Mutating a minibinder against a bacterial DUF5655 protein

The starting design is an 80-residue minibinder that lays two helices against a bacterial DUF5655 domain-containing protein. The target sequence may represent a single domain of that protein.

Target: MPFDRQELIDKLKLEIEVIEKGGYYPSVRQPRQLPRIFRDSVSCLNVGLEVKREPCLHCFLMEFVPPEHRDKEEPCHYIPLNEQGDTVASLSAAGDRDRLQDAVLQWLKTTVARLEAEAAAGG

Starting design: GGEEEEEFSMDFFLEKFKKNLKIEKRYLRRKRGKGNREEIKEALRRIKDKFLRIFENYTDDEEEVERFREKMERIFERNV

Modelled complex:
């Protein structure tokens, strides 16, 4: 078991801050390339690396990835973000960055709220 | 201003670095046990290396990067 509930809440809240505070800054070396959701966040184990050094299995987001997608190159991109089944992968392919970031942000907030409610109910 | 933007952005990354250290330290102590102090410390140094890489992609100002590194060292020493 990689993370307890409070650890997940803390990490999810950290990523909410990244999205809301503009922590997806363009690289000075490639200023026109949009940062990849999660992969280019401070929350990613492998941020700033071309080749991963840490298995994604150790990432807090893995618990939310459907089992059939856990061996993908970017497993966190296959988390179902909403009831429509949108994912970072599908929204990225559609090319609407604002819709992508909004869906991710709403998923993060909804997940934090659910975990906090479970903590209050189950102690 | 550039100085105010630099300080705001540096403070943002330092705050996230500190939060990451605290979360990961708690996780590692729970998972590996408190007696593995040097192994936990080494794992936490990797977070410092990660944030340095992030900041080096944020700015090409070497003096700013060195200031960030120094501030991270102080945070690391106080929290690890």
């Amino acid at each position: 078991m990689p993370f307890d509930r409070q650890e997940l809440i803390d990490k999810l809240k950290l990523e909410i801050e990244v999205i809301e505070k503009g922590g997806y800054y363009p690289s000075v070396r490639q200023p026109r390339q949009l940062p990849r959701i999660f992969r280019d966040s401070v929350s990613c184990l492998n941020v700033g690396l071309e080749v991963k050094r840490e298995p994604c299995l150790h990432c807090f987001l893995m618990e939310f990835v459907p089992p059939e997608h856990r061996d993908k190159e970017e497993p966190c991109h296959y988390i179902p973000l909403n009831e429509q089944g949108d994912t970072v992968a599908s929204l990225s392919a559609a090319g609407d960055r604002d819709r992508l970031q909004d869906a991710v942000l709403q998923w993060l907030k909804t997940t934090v709220a659910r975990l906090e409610a479970e903590a209050a109910a189950g102690g | 201003g550039g100085e105010e933007e630099e300080e705001f952005s540096m403070d943002f990354f330092l705050e996230k670095f500190k939060k990451n250290l605290k979360i990961e330290k708690r996780y590692l102590r729970r998972k590996r046990g408190k007696g593995n102090r040097e192994e936990i410390k080494e794992a936490l140094r990797r977070i410092k290396d990660k944030f340095l890489r992030i900041f080096e992609n944020y700015t090409d100002d070497e003096e700013e990067v060195e200031r960030f590194r120094e501030k991270m060292e102080r945070i690391f020493e106080r929290n690890v």

The binder's first helix follows a target helix and the loops beside it, forming salt bridges with target D4, E7, K11 and E17. Its second helix meets target loops around Y25 to R29 and V42 to L49. All structures here are modelled, and every effect on binding is a prediction rather than a measurement. Each variant is built on the running best and compared with it. Mutated residues are always the binder's, and the partners they touch are the target's.

R26K+Y58N alters an arginine paired with target D4 and E7 and a tyrosine resting against Y25. The variant is predicted to bind worse. The binder shifts, the lysine pairs with target E17 instead, and the asparagine makes little contact. Either lost interaction could be responsible.

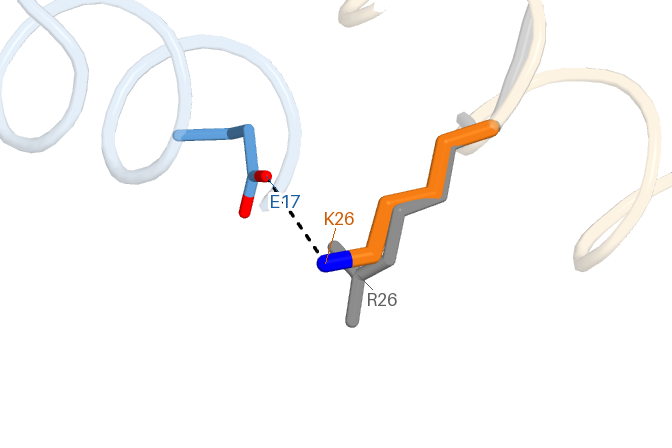
R26K near target E17, with the old binder overlaid on the new pose (old side chain gray, new orange, target residues blue). Dashes in these pictures mark polar contacts in a single prediction; the text follows the consensus of the predictions, so the two can differ.

R26E+E56R reverses the charge of the same arginine and of a glutamate that grazes target V28 and R29. Computed binding goes down sharply. In a shifted pose, the new glutamate has no lasting partner and the new arginine lies near target R29. Charge repulsion probably contributes at both sites.

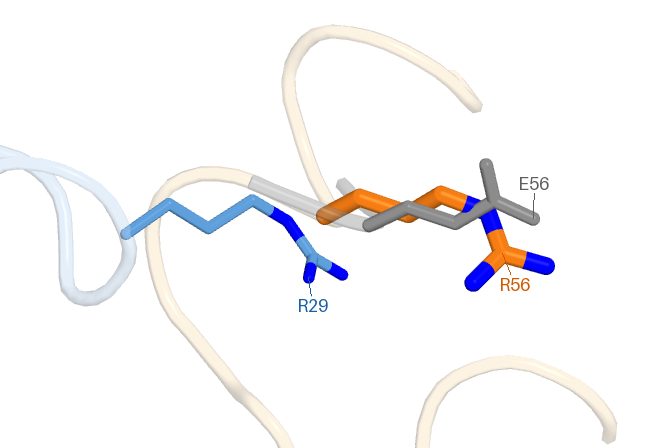
E56R beside target R29.

N20F+F51Q replaces an asparagine that brushes target L14 and V42 and a phenylalanine that leans on V42. It underperforms in silico. The new ring reaches both residues, but the glutamine hardly meets V42 and binder F13 loses its contacts, suggesting a net loss of nonpolar packing.

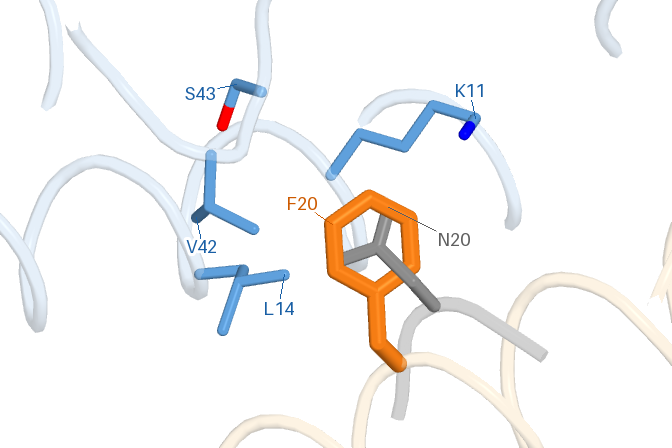
N20F among target K11, L14, V42 and S43.

F12D+Y58K removes the rings lying against target V18, K21 and G23 and against Y25, respectively. The modelled interaction gets weaker. The binder shifts and the lysine hydrogen-bonds to the backbone of target K21, while the aspartate sits near E17, where repulsion is likely.

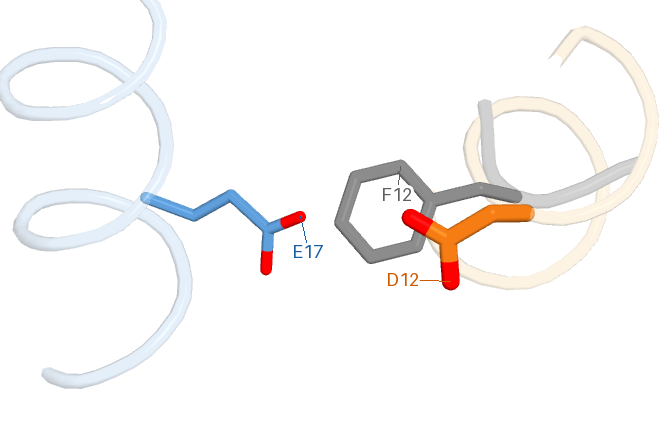
F12D near target E17, with the old binder overlaid on the new pose.

K50W+R53I changes two basic residues that hydrogen-bond to the target backbone, the lysine at V42 and C44 and the arginine at V47. It is predicted to bind much worse. No reliable placement emerges, perhaps because neither replacement can reproduce those bonds.

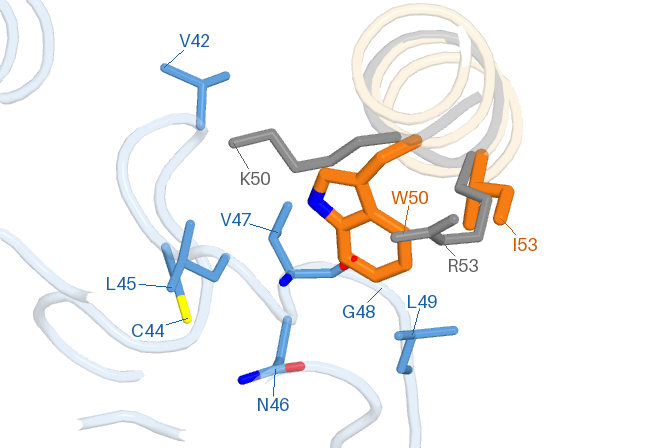
K50W+R53I overlaid on the earlier pose, beside target V42 and C44 through L49.

R32Y+N57L replaces an arginine with no lasting target contact and an asparagine that hydrogen-bonds to target R29 and, backbone to backbone, to V28. The pair is expected to help and becomes the running best. The leucine keeps the V28 bond, adds a backbone bond to S27 and settles against G48. The tyrosine stays out of contact, so a closer fit at position 57 is the likelier explanation, although neither mutation is tested alone.

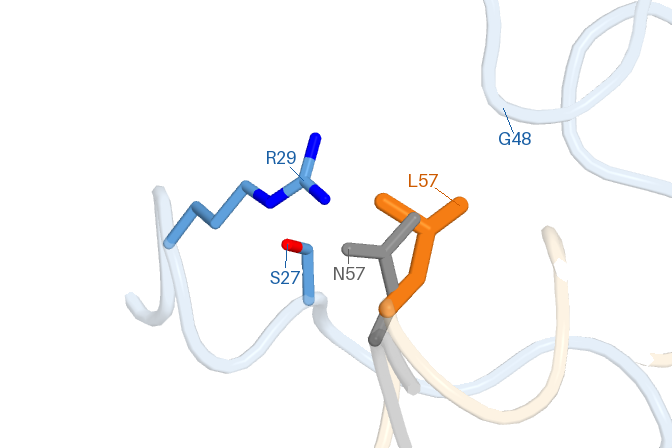
N57L with target S27, R29 and G48.

K31Y+L57F alters a lysine touching target M1 and the leucine just introduced. Computed binding goes down. The tyrosine touches target M1 and H58, while the phenylalanine keeps the V28 bond but loses the one to S27. The ring may be too bulky for this loop.

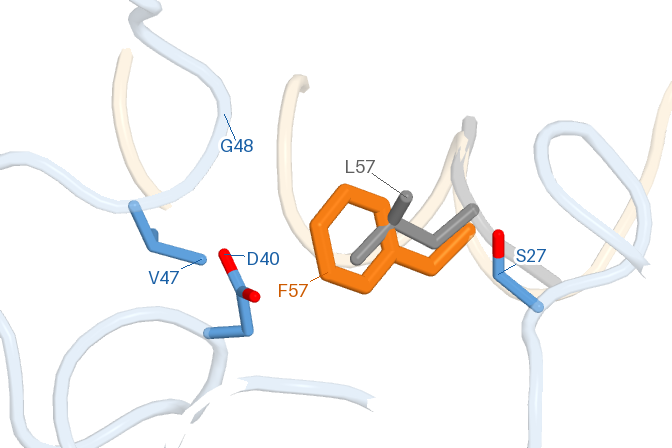
L57F with target S27, D40, V47 and G48, the old binder overlaid on the new pose.

I23N+R26K changes an isoleucine lying against target D10 and K11 and the arginine bridging D4 and E7. The modelled interaction gets much weaker. The binder docks differently, with the asparagine grazing target E54 and the lysine unpaired. The original residues probably help hold the first helix in register.

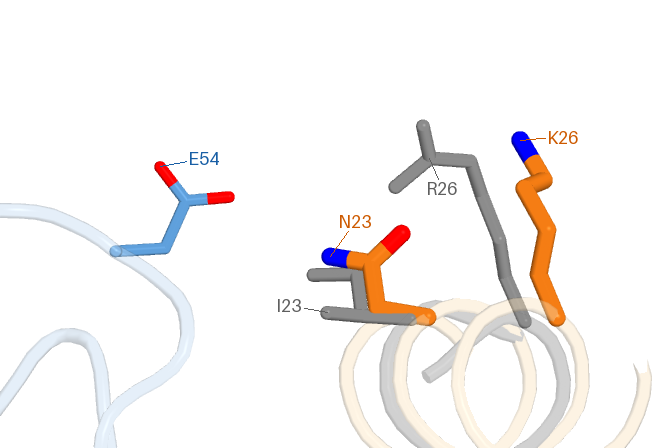
I23N+R26K with target E54, the old binder overlaid on the new pose.

F12Q+K19D replaces the ring against target K21 and G23 and a lysine that touches L14 and pairs with E17. This variant is predicted to bind worse. It adopts another pose, in which neither new residue makes much contact. An aspartate facing target E17 would plausibly disfavor the original arrangement.

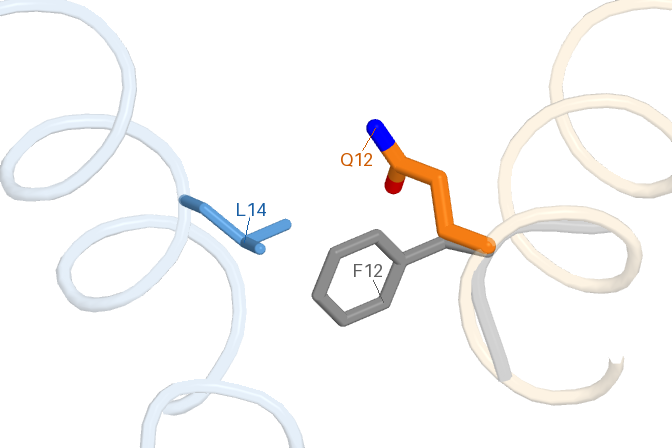
F12Q near target L14, with the old binder overlaid on the new pose.

E6L+F12D changes a glutamate at the fringe of target G22 and Y25, along with the same ring. These mutations are expected to hurt. The binder relocates and neither new side chain finds a steady partner, consistent with a need for nonpolar contact at position 12.

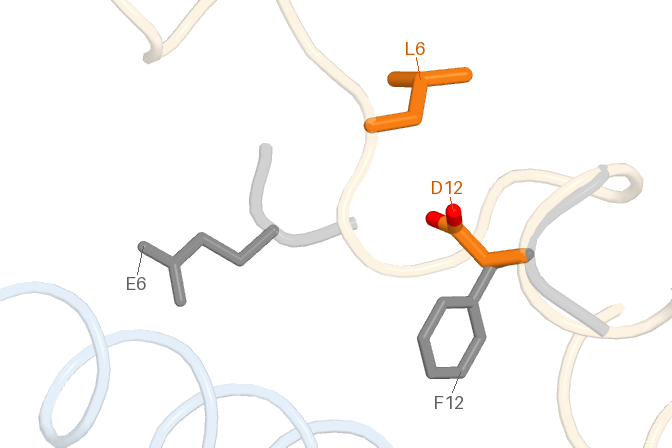
F12D+E6L with the old binder overlaid on the new pose and no target residue near enough to draw.

F12E+R26K again alters the ring against target K21 and G23 and the arginine at D4 and E7. It underperforms badly in silico. The model finds no dependable pose, possibly because the first helix loses support at both ends.

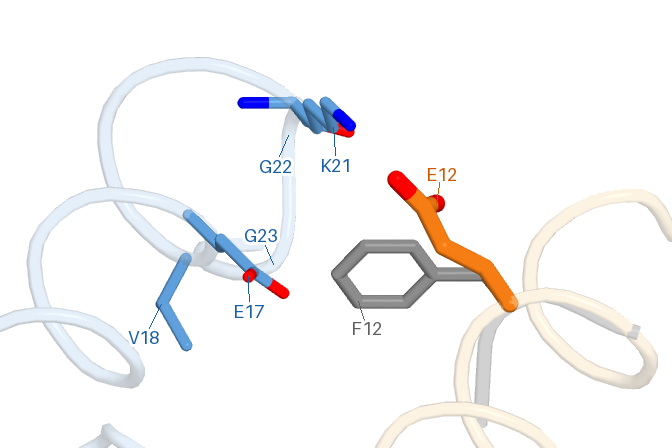
F12E overlaid on the earlier pose, near target E17, V18, K21, G22 and G23.

E24L+F51M replaces the glutamate paired with target K11 and the phenylalanine on V42. Computed binding goes down steeply. The leucine reaches target F3 and the methionine still meets V42, but the salt bridge is gone, as are the bonds from binder K50 and R53 to target V42 and V47. The new nonpolar contact apparently cannot compensate.

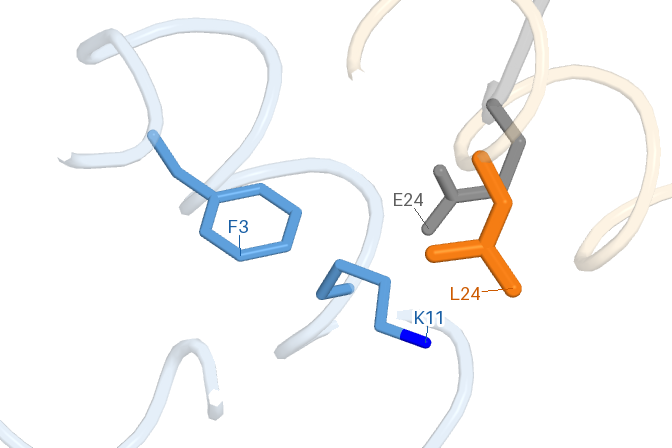
E24L with target F3 and K11.

S9M+K50R changes a serine with no steady partner and the lysine that bonds to the target V42 backbone and touches V47. The variant is predicted to bind better and is carried forward. Methionine reaches target Y25, while arginine preserves the lysine's contacts and adds L45. Either longer side chain could supply the gain by covering more nonpolar surface.

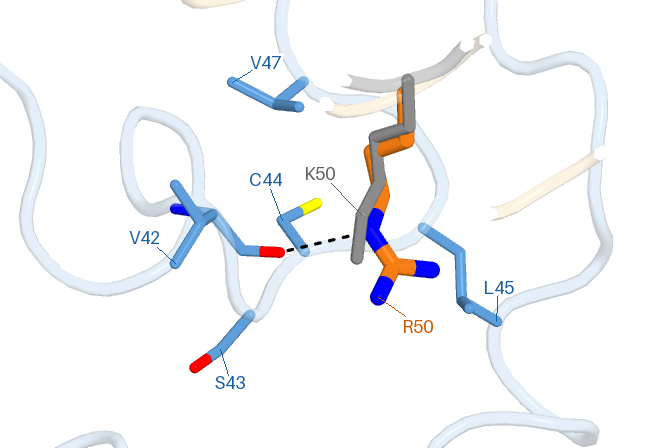
K50R beside target V42, S43, C44, L45 and V47.

F17Y+I54S alters a phenylalanine without lasting target contact and an isoleucine against target V42 and V47. It outperforms the running best in silico and replaces it. The tyrosine remains unengaged, while the serine still touches both valines and bonds through its backbone to target Y25. The helix may sit closer, though the separate contributions are unknown.

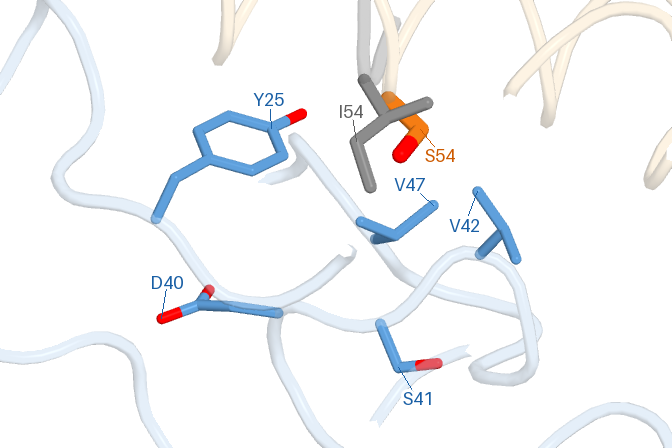
I54S with target Y25, D40, S41, V42 and V47.

K16M+S54L replaces a lysine paired with target E17 and that serine, with its valine contacts and Y25 bond. Computed binding is essentially unchanged, and the running best stays. Methionine touches target L14, E17 and V42, and leucine adds S41. This packing may offset the lost salt bridge, Y25 bond and binder F13 contacts.

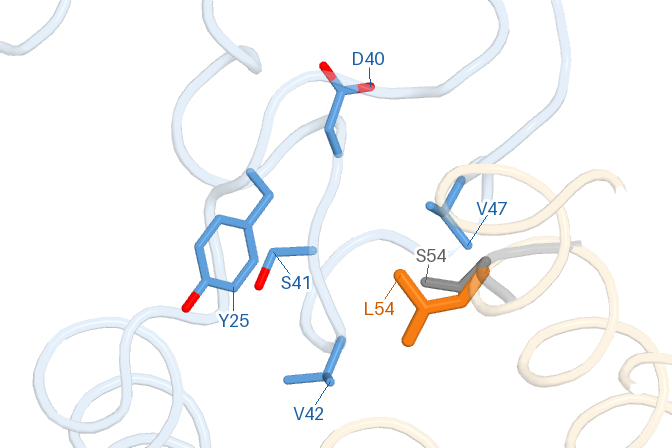
S54L with target Y25, D40, S41, V42 and V47.

F12L+K16R changes the ring on target V18, K21 and G23 and the lysine paired with E17. It performs about equally in silico and is not retained. Leucine only grazes target K21, but arginine reaches V18 and bonds to the K21 backbone, perhaps making up for the missing ring.

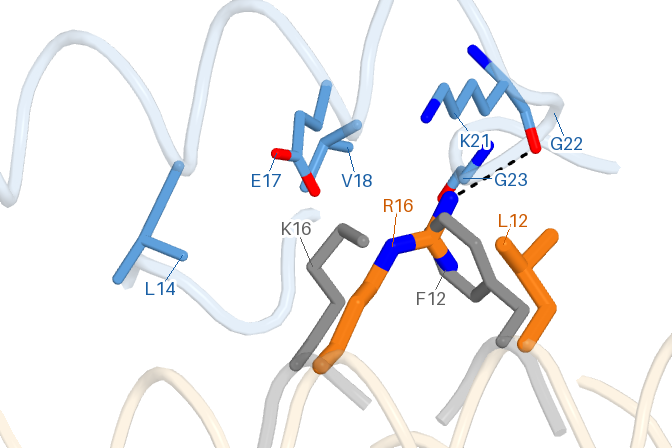
K16R+F12L with target L14, E17, V18, K21, G22 and G23.

K19E+L57P alters the lysine at target L14 and E17 and the leucine nestled against S27, R29 and G48. The modelled interaction gets weaker. Glutamate now faces the like charge of target E17, and proline bonds to the V28 and R29 backbone but loses the leucine's packing. Both changes could be costly.

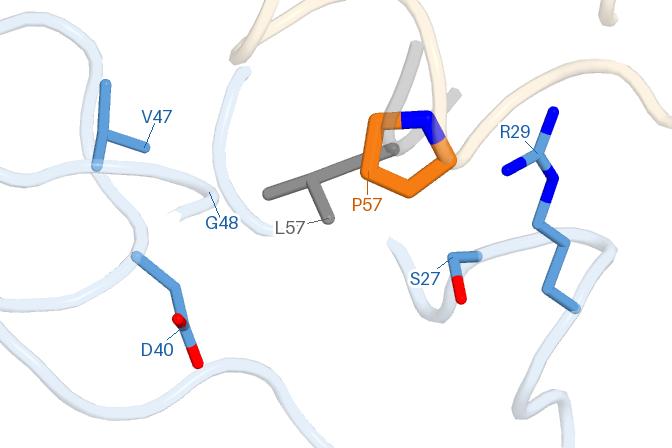
L57P with target S27, R29, D40, V47 and G48.

I23H+L57T replaces the isoleucine against target E7, D10, K11 and L14 and the same loop-bound leucine. The pair is expected to hurt considerably. In a different pose, histidine meets target R53 and threonine meets G23 and P35. Neither polar replacement seems to support the original fit.

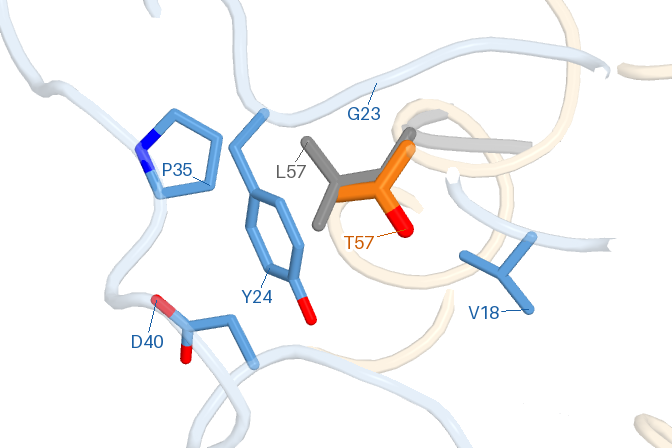
L57T with target V18, G23, Y24, P35 and D40, the old binder overlaid on the new pose.

K19F+L57E changes the lysine at target L14 and E17 and the leucine at S27, R29 and G48. It is predicted to bind far worse. No trustworthy pose remains to explain the result, though losing a salt bridge while putting charge into a packed site is a plausible cause.

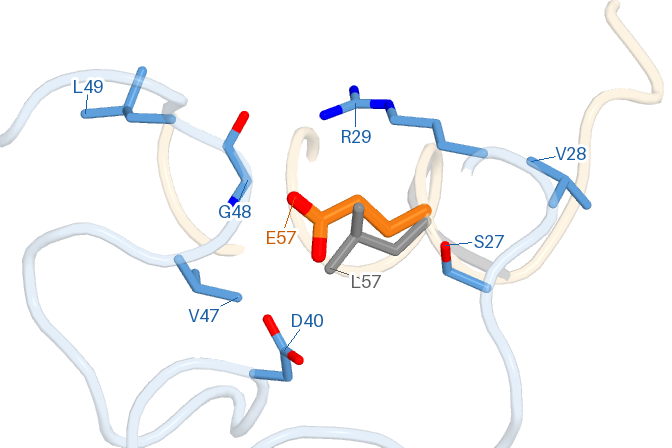
L57E overlaid on the earlier pose, near target S27 to R29, D40 and V47 to L49.

The best design overall carries S9M+F17Y+R32Y+K50R+I54S+N57L. It is predicted to bind far better than the start, and its interface is modelled with confidence.

Final design: GGEEEEEFMMDFFLEKYKKNLKIEKRYLRRKYGKGNREEIKEALRRIKDRFLRSFELYTDDEEEVERFREKMERIFERNV

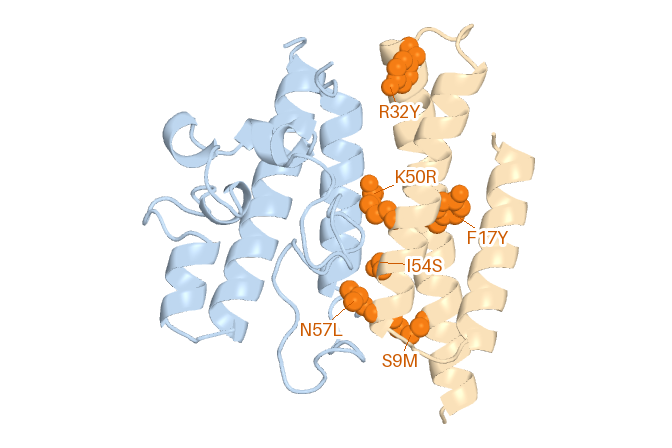
The final complex, with the target pale blue, the binder pale orange and the side chains that differ from the start as orange spheres.

Because mutations come in pairs, the preferences of single positions remain inferences. On the binder's first helix, the predictions favor complementary charge: R26 and R30 for target D4 and E7, K19 for target E17, and E24 for target K11. They also favor nonpolar contact from binder M9, F12, F13 and I23 against target Y25, V18, V42 and L14. Position 16 appears more tolerant.

On the second helix, the predictions favor long basic side chains at 50 and 53 to bond with the target backbone between V42 and V47, phenylalanine at 51 against V42, leucine at 57 by S27 and G48, and tyrosine at 58 against Y25. Position 54 accommodates serine or a larger aliphatic residue. They disfavor acidic residues near target E17, polar replacements at binder 12 and 23, exchanging R26 even for lysine, and trading the charged partners at 24, 50 and 53 for hydrophobic bulk.